Scientist: The target is a bacterial YgiT-type zinc finger: MKCPICKHGNTHQGVASITLERGSSTMMFKNVPAEVCENCGEAYHDAKITRSLLEQANQAAQHGVELDVRRYATA

The starting nanobody, numbered sequentially along its chain, is: QVKLEESGGGSVQAGGSLRLSCAASGHTSSIYSMGWFRQVPGKEREGVARIRSGGGSTWYADSVRDRFTISQDNAKNTVYLQMNSLKLEDTAIYYCTLLEWDPDDGNILERVWGQGTQVTVSS

A model of the two together, with the target as the first chain:
């Protein structure tokens, strides 16, 4: 797709890590599917994926997790 | 709202190094990514480097890969661009930029721009 932020490049399928924080809790999700802009490098995740990661981050914080790193892909 | 303050620009001979800094103030919990664009007069701004919030994945334009390094401080308020092995073609105005998002629903909001800092590379 055309990059909605830089409006110059096209995005391509790729992956990017995303870090989510809730209070003192930090979650990093690696290998998350993304559309990555070829001209500015900005990465965009599907809304369904983002919602799932936000829910996982909320649950981790609720359970007292201070720091965790998870791999998204096939899980 | 979020404000960006850039520093570290200036003049340097080819082969030299500079380090740019950009400090964000305001509600930093809404940051999706921070990065640098550059603009040569008469041309469009082009991306240089981007780091996802929290020290996540980095991206570099092909023209600067292996010469520039983007990093972020522990508080995620400040981003740095270490520029090594500078070339004449790196001469440009460098803009710090920050992309905001809504951390509750994951929606991308808006991009914030710094004032720009001049980098001049001479032979």
């Amino acid at each position: 797709m055309k990059c909605p932020i830089c409006k110059h490049g096209n995005t391509h399928q790729g992956v990017a890590s995303i870090t989510l924080e809730r209070g003192s809790s930090t979650m990093m999700f690696k290998n998350v599917p993304a559309e990555v802009c070829e001209n500015c490098g900005e990465a965009y995740h599907d809304a369904k994926i983002t919602r799932s990661l936000l829910e996982q981050a909320n649950q981790a914080a609720q359970h007292g997790v201070e720091l965790d790193v998870r791999r998204y892909a096939t899980a | 709202q979020v404000k960006l303050e850039e520093s570290g620009g200036g003049s340097v001979q080819a082969g030299g190094s500079l380090r740019l800094s950009c400090a964000a103030s305001g509600h930093t919990s809404s940051i999706y990514s921070m990065g640098w664009f550059r603009q040569v007069p008469g041309k469009e701004r082009e991306g240089v480097a981007r780091i996802r919030s929290g020290g996540g994945s980095t991206w570099y334009a092909d023209s600067v890969r292996d010469r520039f390094t983007i990093s972020q401080d522990n508080a995620k308020n400040t981003v740095y661009l270490q520029m090594n092995s500078l070339k004449l073609e790196d001469t440009a105005i460098y803009y710090c930029t920050l992309l905001e998002w809504d951390p509750d629903d994951g929606n991308i909001l808006e991009r914030v721009w710094g004032q720009g800092t001049q980098v001049t590379v001479s032979s």

Colleague: All structures and binding changes here are computed predictions, not measurements.

Scientist: What does the first round's edit, S53G in the binder's CDR2, do?

Colleague: Predicted affinity rises, so it stays. Serine only grazes target T19, whereas glycine hydrogen-bonds to it through the backbone, perhaps helped by its flexibility. Binder I31 gains packing against target I18 and T50, while binder Y32 lets go of target E42 and A43.

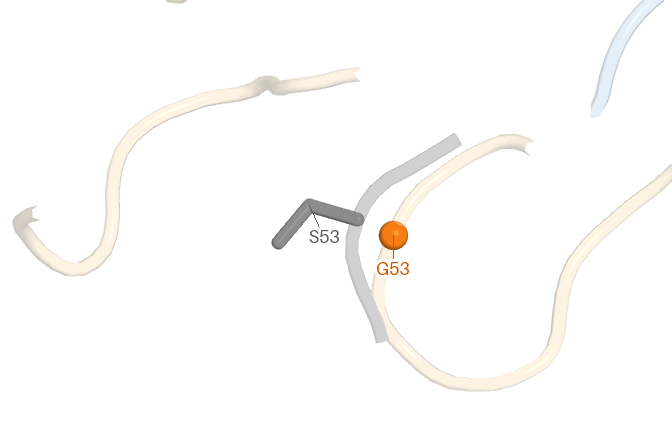
S53G has no target residue near enough to draw; close-ups show old side chains gray, new ones orange and target residues blue. Here and below, any dashes link polar atoms that lie close in one sampled model; the text follows the consensus of the predictions, so the two can differ.

Scientist: And G54L next door?

Colleague: It is predicted to bind worse than the best design so far. Leucine adds packing on target T19 and E21 and a backbone hydrogen bond to T19, but binder G53 loses its own, apparently a poor trade.

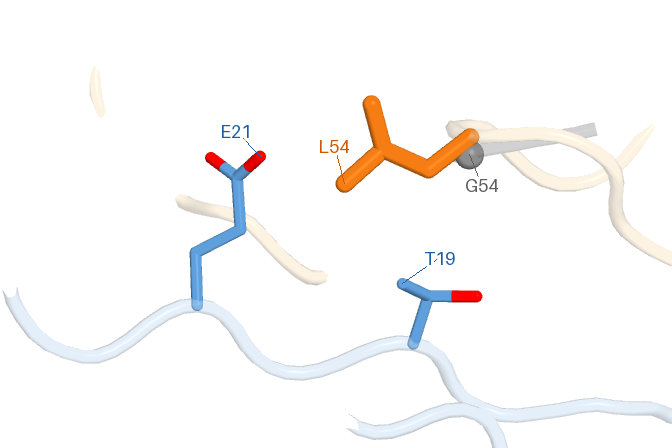
G54L beside target T19 and E21.

Scientist: What about I31R+D104F, in CDR1 and CDR3?

Colleague: The pair is computed to be very unfavorable, and no reliable pose emerges. Isoleucine's packing on target I18 and T50 and aspartate's backbone hydrogen bond to target R51 are both at stake, so either edit could be responsible.

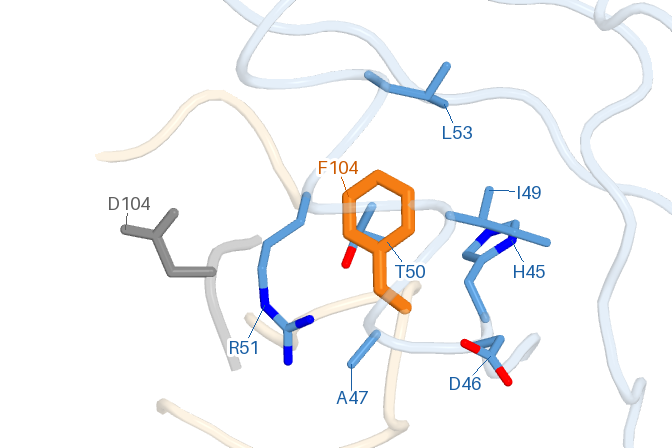
D104F laid onto the earlier pose, near target A47, T50 and R51.

Scientist: How does W101L in CDR3 fare?

Colleague: It is predicted to bind better and is kept. Tryptophan rests against target Y44, which leucine hardly reaches, while binder I108 gains contact with target P4. A smaller side chain may let the loop settle.

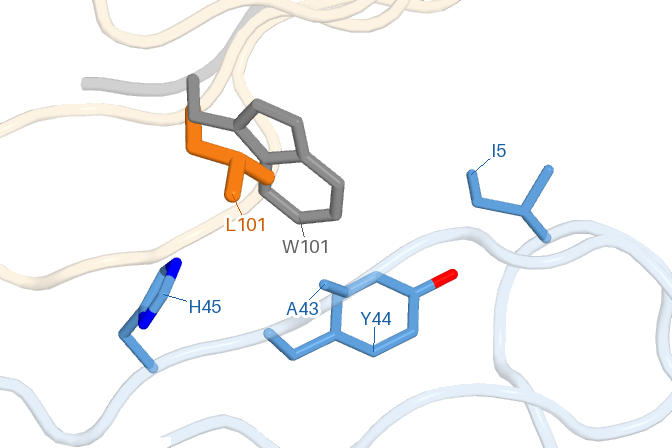
W101L with target I5, A43, Y44 and H45.

Scientist: And L99Y+P103H in the same loop?

Colleague: Predicted affinity falls sharply, leaving the binder's placement uncertain. Leucine sits against target I5 and E42, and proline against target L20 and L54. Larger aromatic rings may not fit, though the two effects can't be separated.

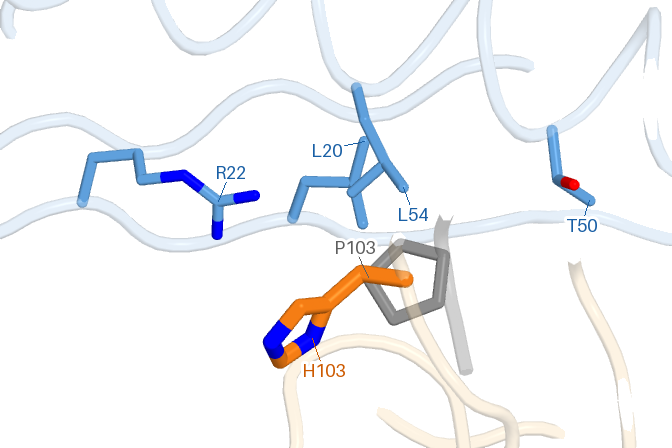
P103H with target L20, R22, T50 and L54.

Scientist: What about P103S alone?

Colleague: It is predicted to be tolerated, with about no change, so proline stays. Serine gives up proline's hydrophobic packing and backbone hydrogen bonds, but binder D104 gains a salt bridge to target R51, which may compensate.

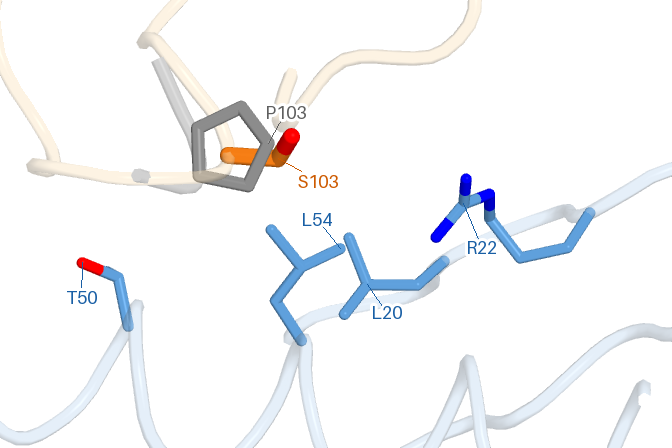
P103S with target L20, R22, T50 and L54.

Scientist: What happens with D102Y?

Colleague: It is predicted to destabilize the complex. Aspartate skims target T50, and tyrosine finds no lasting partner. The cost may be indirect: despite new contacts nearby, binder P103 and D104 lose backbone hydrogen bonds to target T50 and R51.

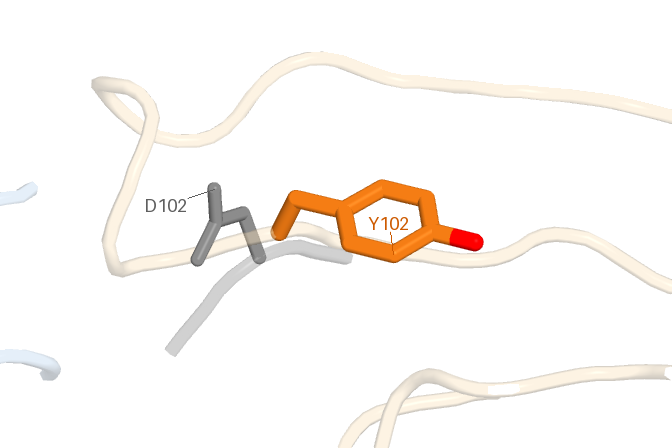
D102Y, with no target residue near enough to draw.

Scientist: And R52T+P103F, spanning CDR2 and CDR3?

Colleague: That is predicted to bind far worse, with no dependable pose. Arginine packs against target A16 and hydrogen-bonds to target H45 and the backbone of S17 and A43. Threonine probably can't span those, though phenylalanine could also crowd proline's site.

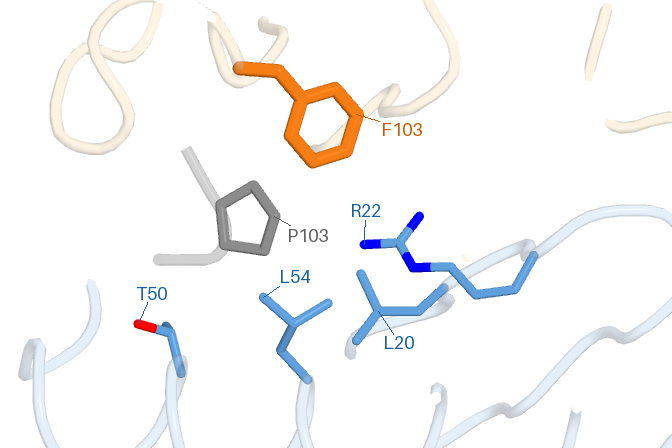
P103F laid onto the earlier pose, near target L20, R22, T50 and L54.

Scientist: What does R52N do by itself?

Colleague: It is predicted to be severely damaging, again without a credible pose. Replacing this arginine is therefore enough. Asparagine can donate hydrogen bonds, but presumably lacks the reach to connect the same partners.

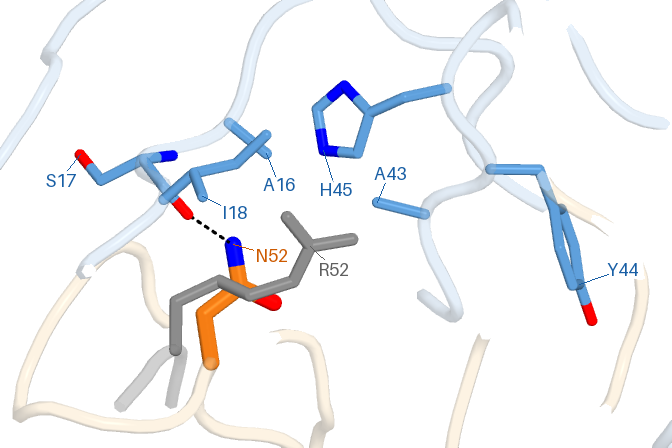
R52N with target A16, S17, A43 and H45.

Scientist: How about G53S+D105G?

Colleague: Predicted affinity falls steeply. The restored serine keeps the backbone bond to target T19, and CDR3's aspartate has little contact to lose, but binder S29, I31 and S57 each lose an interaction. Undoing the earlier glycine edit may contribute, as may a looser CDR3.

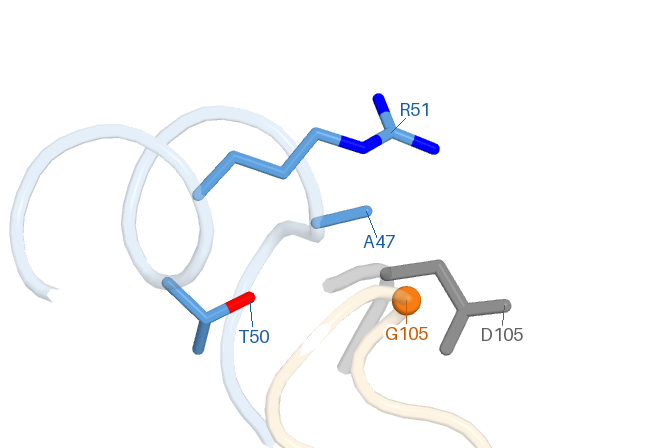
D105G near target A47, T50 and R51.

Scientist: What does G55I do in CDR2?

Colleague: It is computed to be strongly unfavorable, and the binder can't be placed with confidence. Glycine just brushes target M28, so there may be no room for a branched side chain.

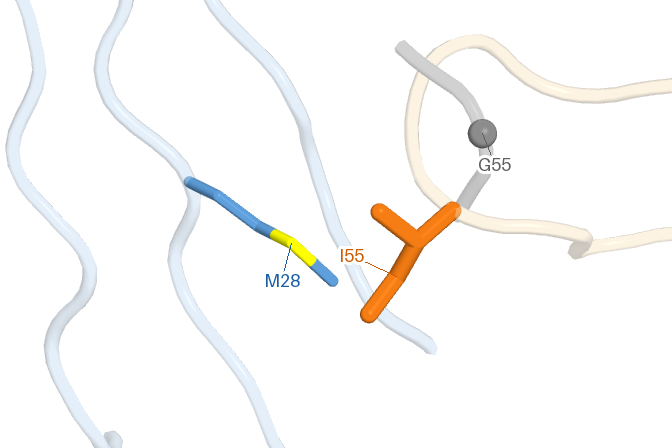
G55I beside target M28.

Scientist: And G55F?

Colleague: It too is predicted to bind far worse. A pose survives, but the ring scarcely engages target M28, and binder S29 loses its backbone bond to target R22. Both replacements suggest that this turn depends on glycine's small size or backbone freedom.

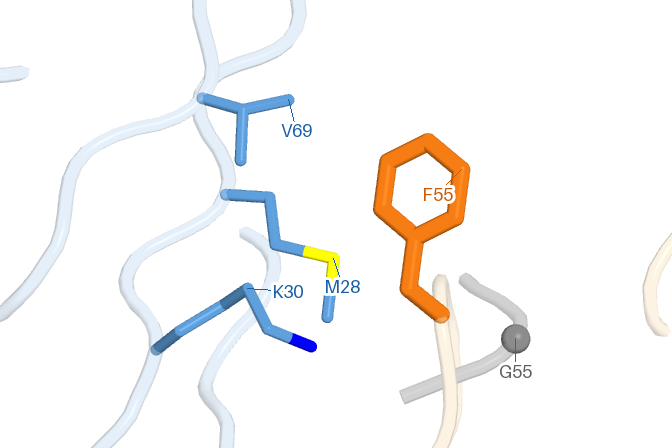
G55F with target M28, K30 and V69.

Scientist: What about G106T in CDR3?

Colleague: Predicted affinity falls. Where glycine makes little contact, threonine nestles against target H45, A47 and T50 and hydrogen-bonds to the H45 backbone. Binder S29 again loses its bond to target R22, but that also happens with the tolerated P103S, so the contacts don't explain this result.

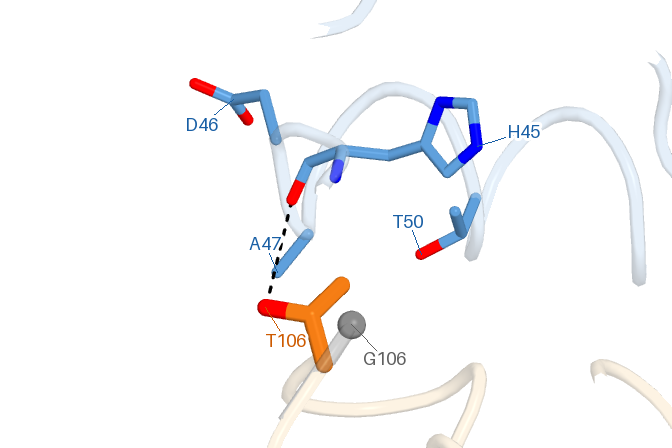
G106T with target H45, D46, A47 and T50.

Scientist: And D105N+R111Y, also in CDR3?

Colleague: The pair is predicted to stabilize the complex and joins the best design so far. Asparagine, like aspartate, only skirts target A47 and T50, while tyrosine takes over arginine's packing on target I5. An aromatic ring may suit that hydrophobic partner better, but neither edit can be credited alone.

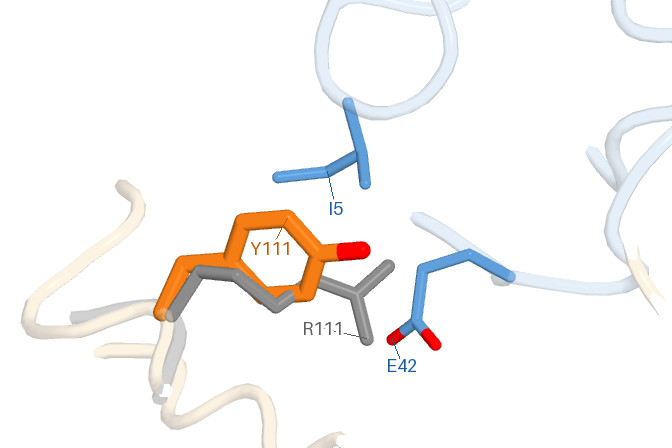
R111Y beside target I5 and E42.

Scientist: How does the round with G53E+L99R go?

Colleague: It is predicted to be highly damaging, yielding no trustworthy pose. Glutamate may disturb the CDR2 backbone bonded to target T19, and arginine brings charge where leucine meets target I5. Either could account for it.

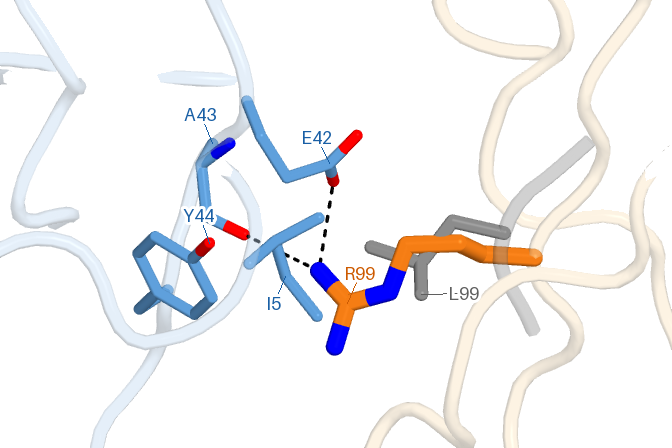
L99R with target I5, E42, A43 and Y44.

Scientist: What about R52S+W59Y in CDR2?

Colleague: It is predicted to destabilize the complex greatly, with no clear binding arrangement. Losing arginine's hydrogen bonds could suffice, given R52N. Whether tyrosine can replace tryptophan's broad ring against target N39, C40 and G41 remains open.

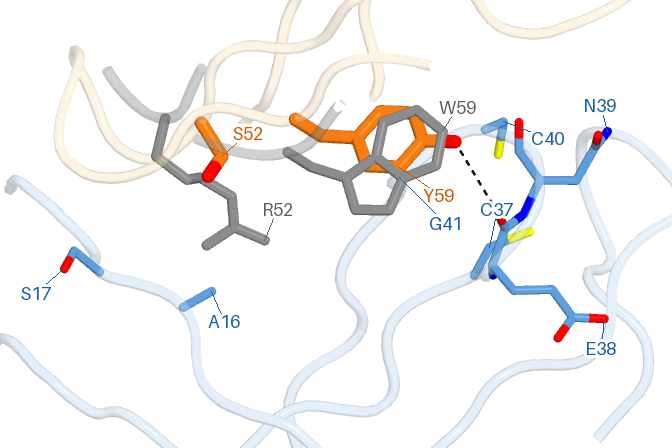
R52S+W59Y with target A16, S17, N39, C40 and G41.

Scientist: And L99E alone?

Colleague: It is predicted to bind far worse. Glutamate gains a hydrogen bond to target Y44, but loses leucine's packing on target I5 and sits close to the equally negative target E42. Repulsion and lost hydrophobic contact probably outweigh the gain.

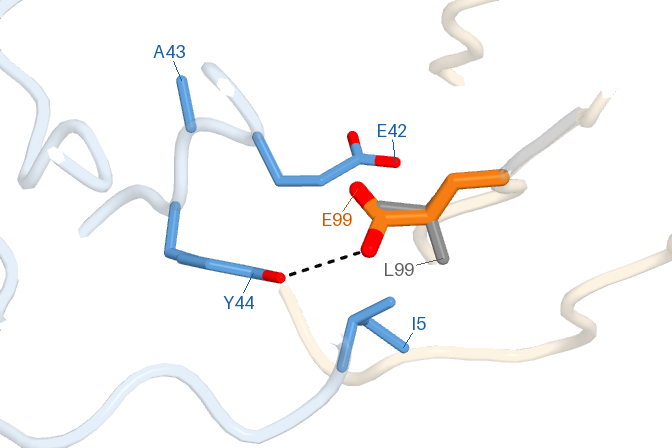
L99E with target I5, E42, A43 and Y44.

Scientist: Which design comes out best overall?

Colleague: The one carrying S53G+W101L+D105N+R111Y, predicted to bind far better than the start, with a confidently modelled interface: QVKLEESGGGSVQAGGSLRLSCAASGHTSSIYSMGWFRQVPGKEREGVARIRGGGGSTWYADSVRDRFTISQDNAKNTVYLQMNSLKLEDTAIYYCTLLELDPDNGNILEYVWGQGTQVTVSS

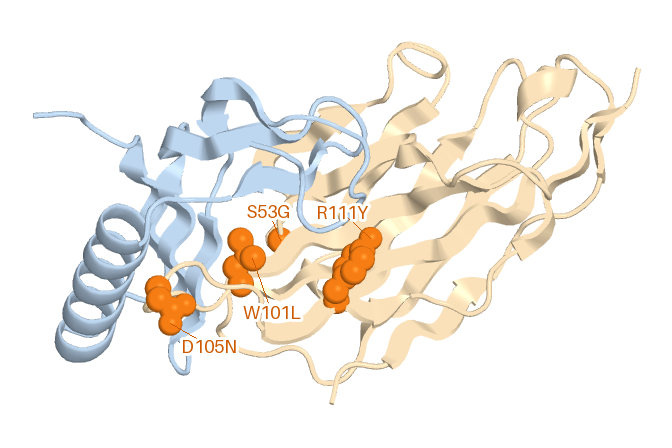
The final complex, with the target pale blue, the binder pale orange and side chains that differ from the start as orange spheres.

Scientist: So what does this target want from a binder?

Colleague: In the binder's CDR2, the predictions favor a long hydrogen-bond donor, R52, reaching target S17, A43 and H45, followed by glycines at 53 to 55. In CDR3 they favor an uncharged, hydrophobic L99 against target I5 and E42, leucine over tryptophan at 101, and N105 together with Y111. Binder P103 covers target L20 and L54, although serine is tolerated there.

The modelled interface also has binder I31 on target I18 and T50, the binder's aromatic F37 and W59 around target C40, and binder S33 and R50 making polar contacts with target E42, though no round isolates their contributions.

The predictions argue against shortening binder R52, putting negative charge at 99 beside target E42, or adding bulk at binder positions 54, 55, 102 and 106, even where it creates new contacts.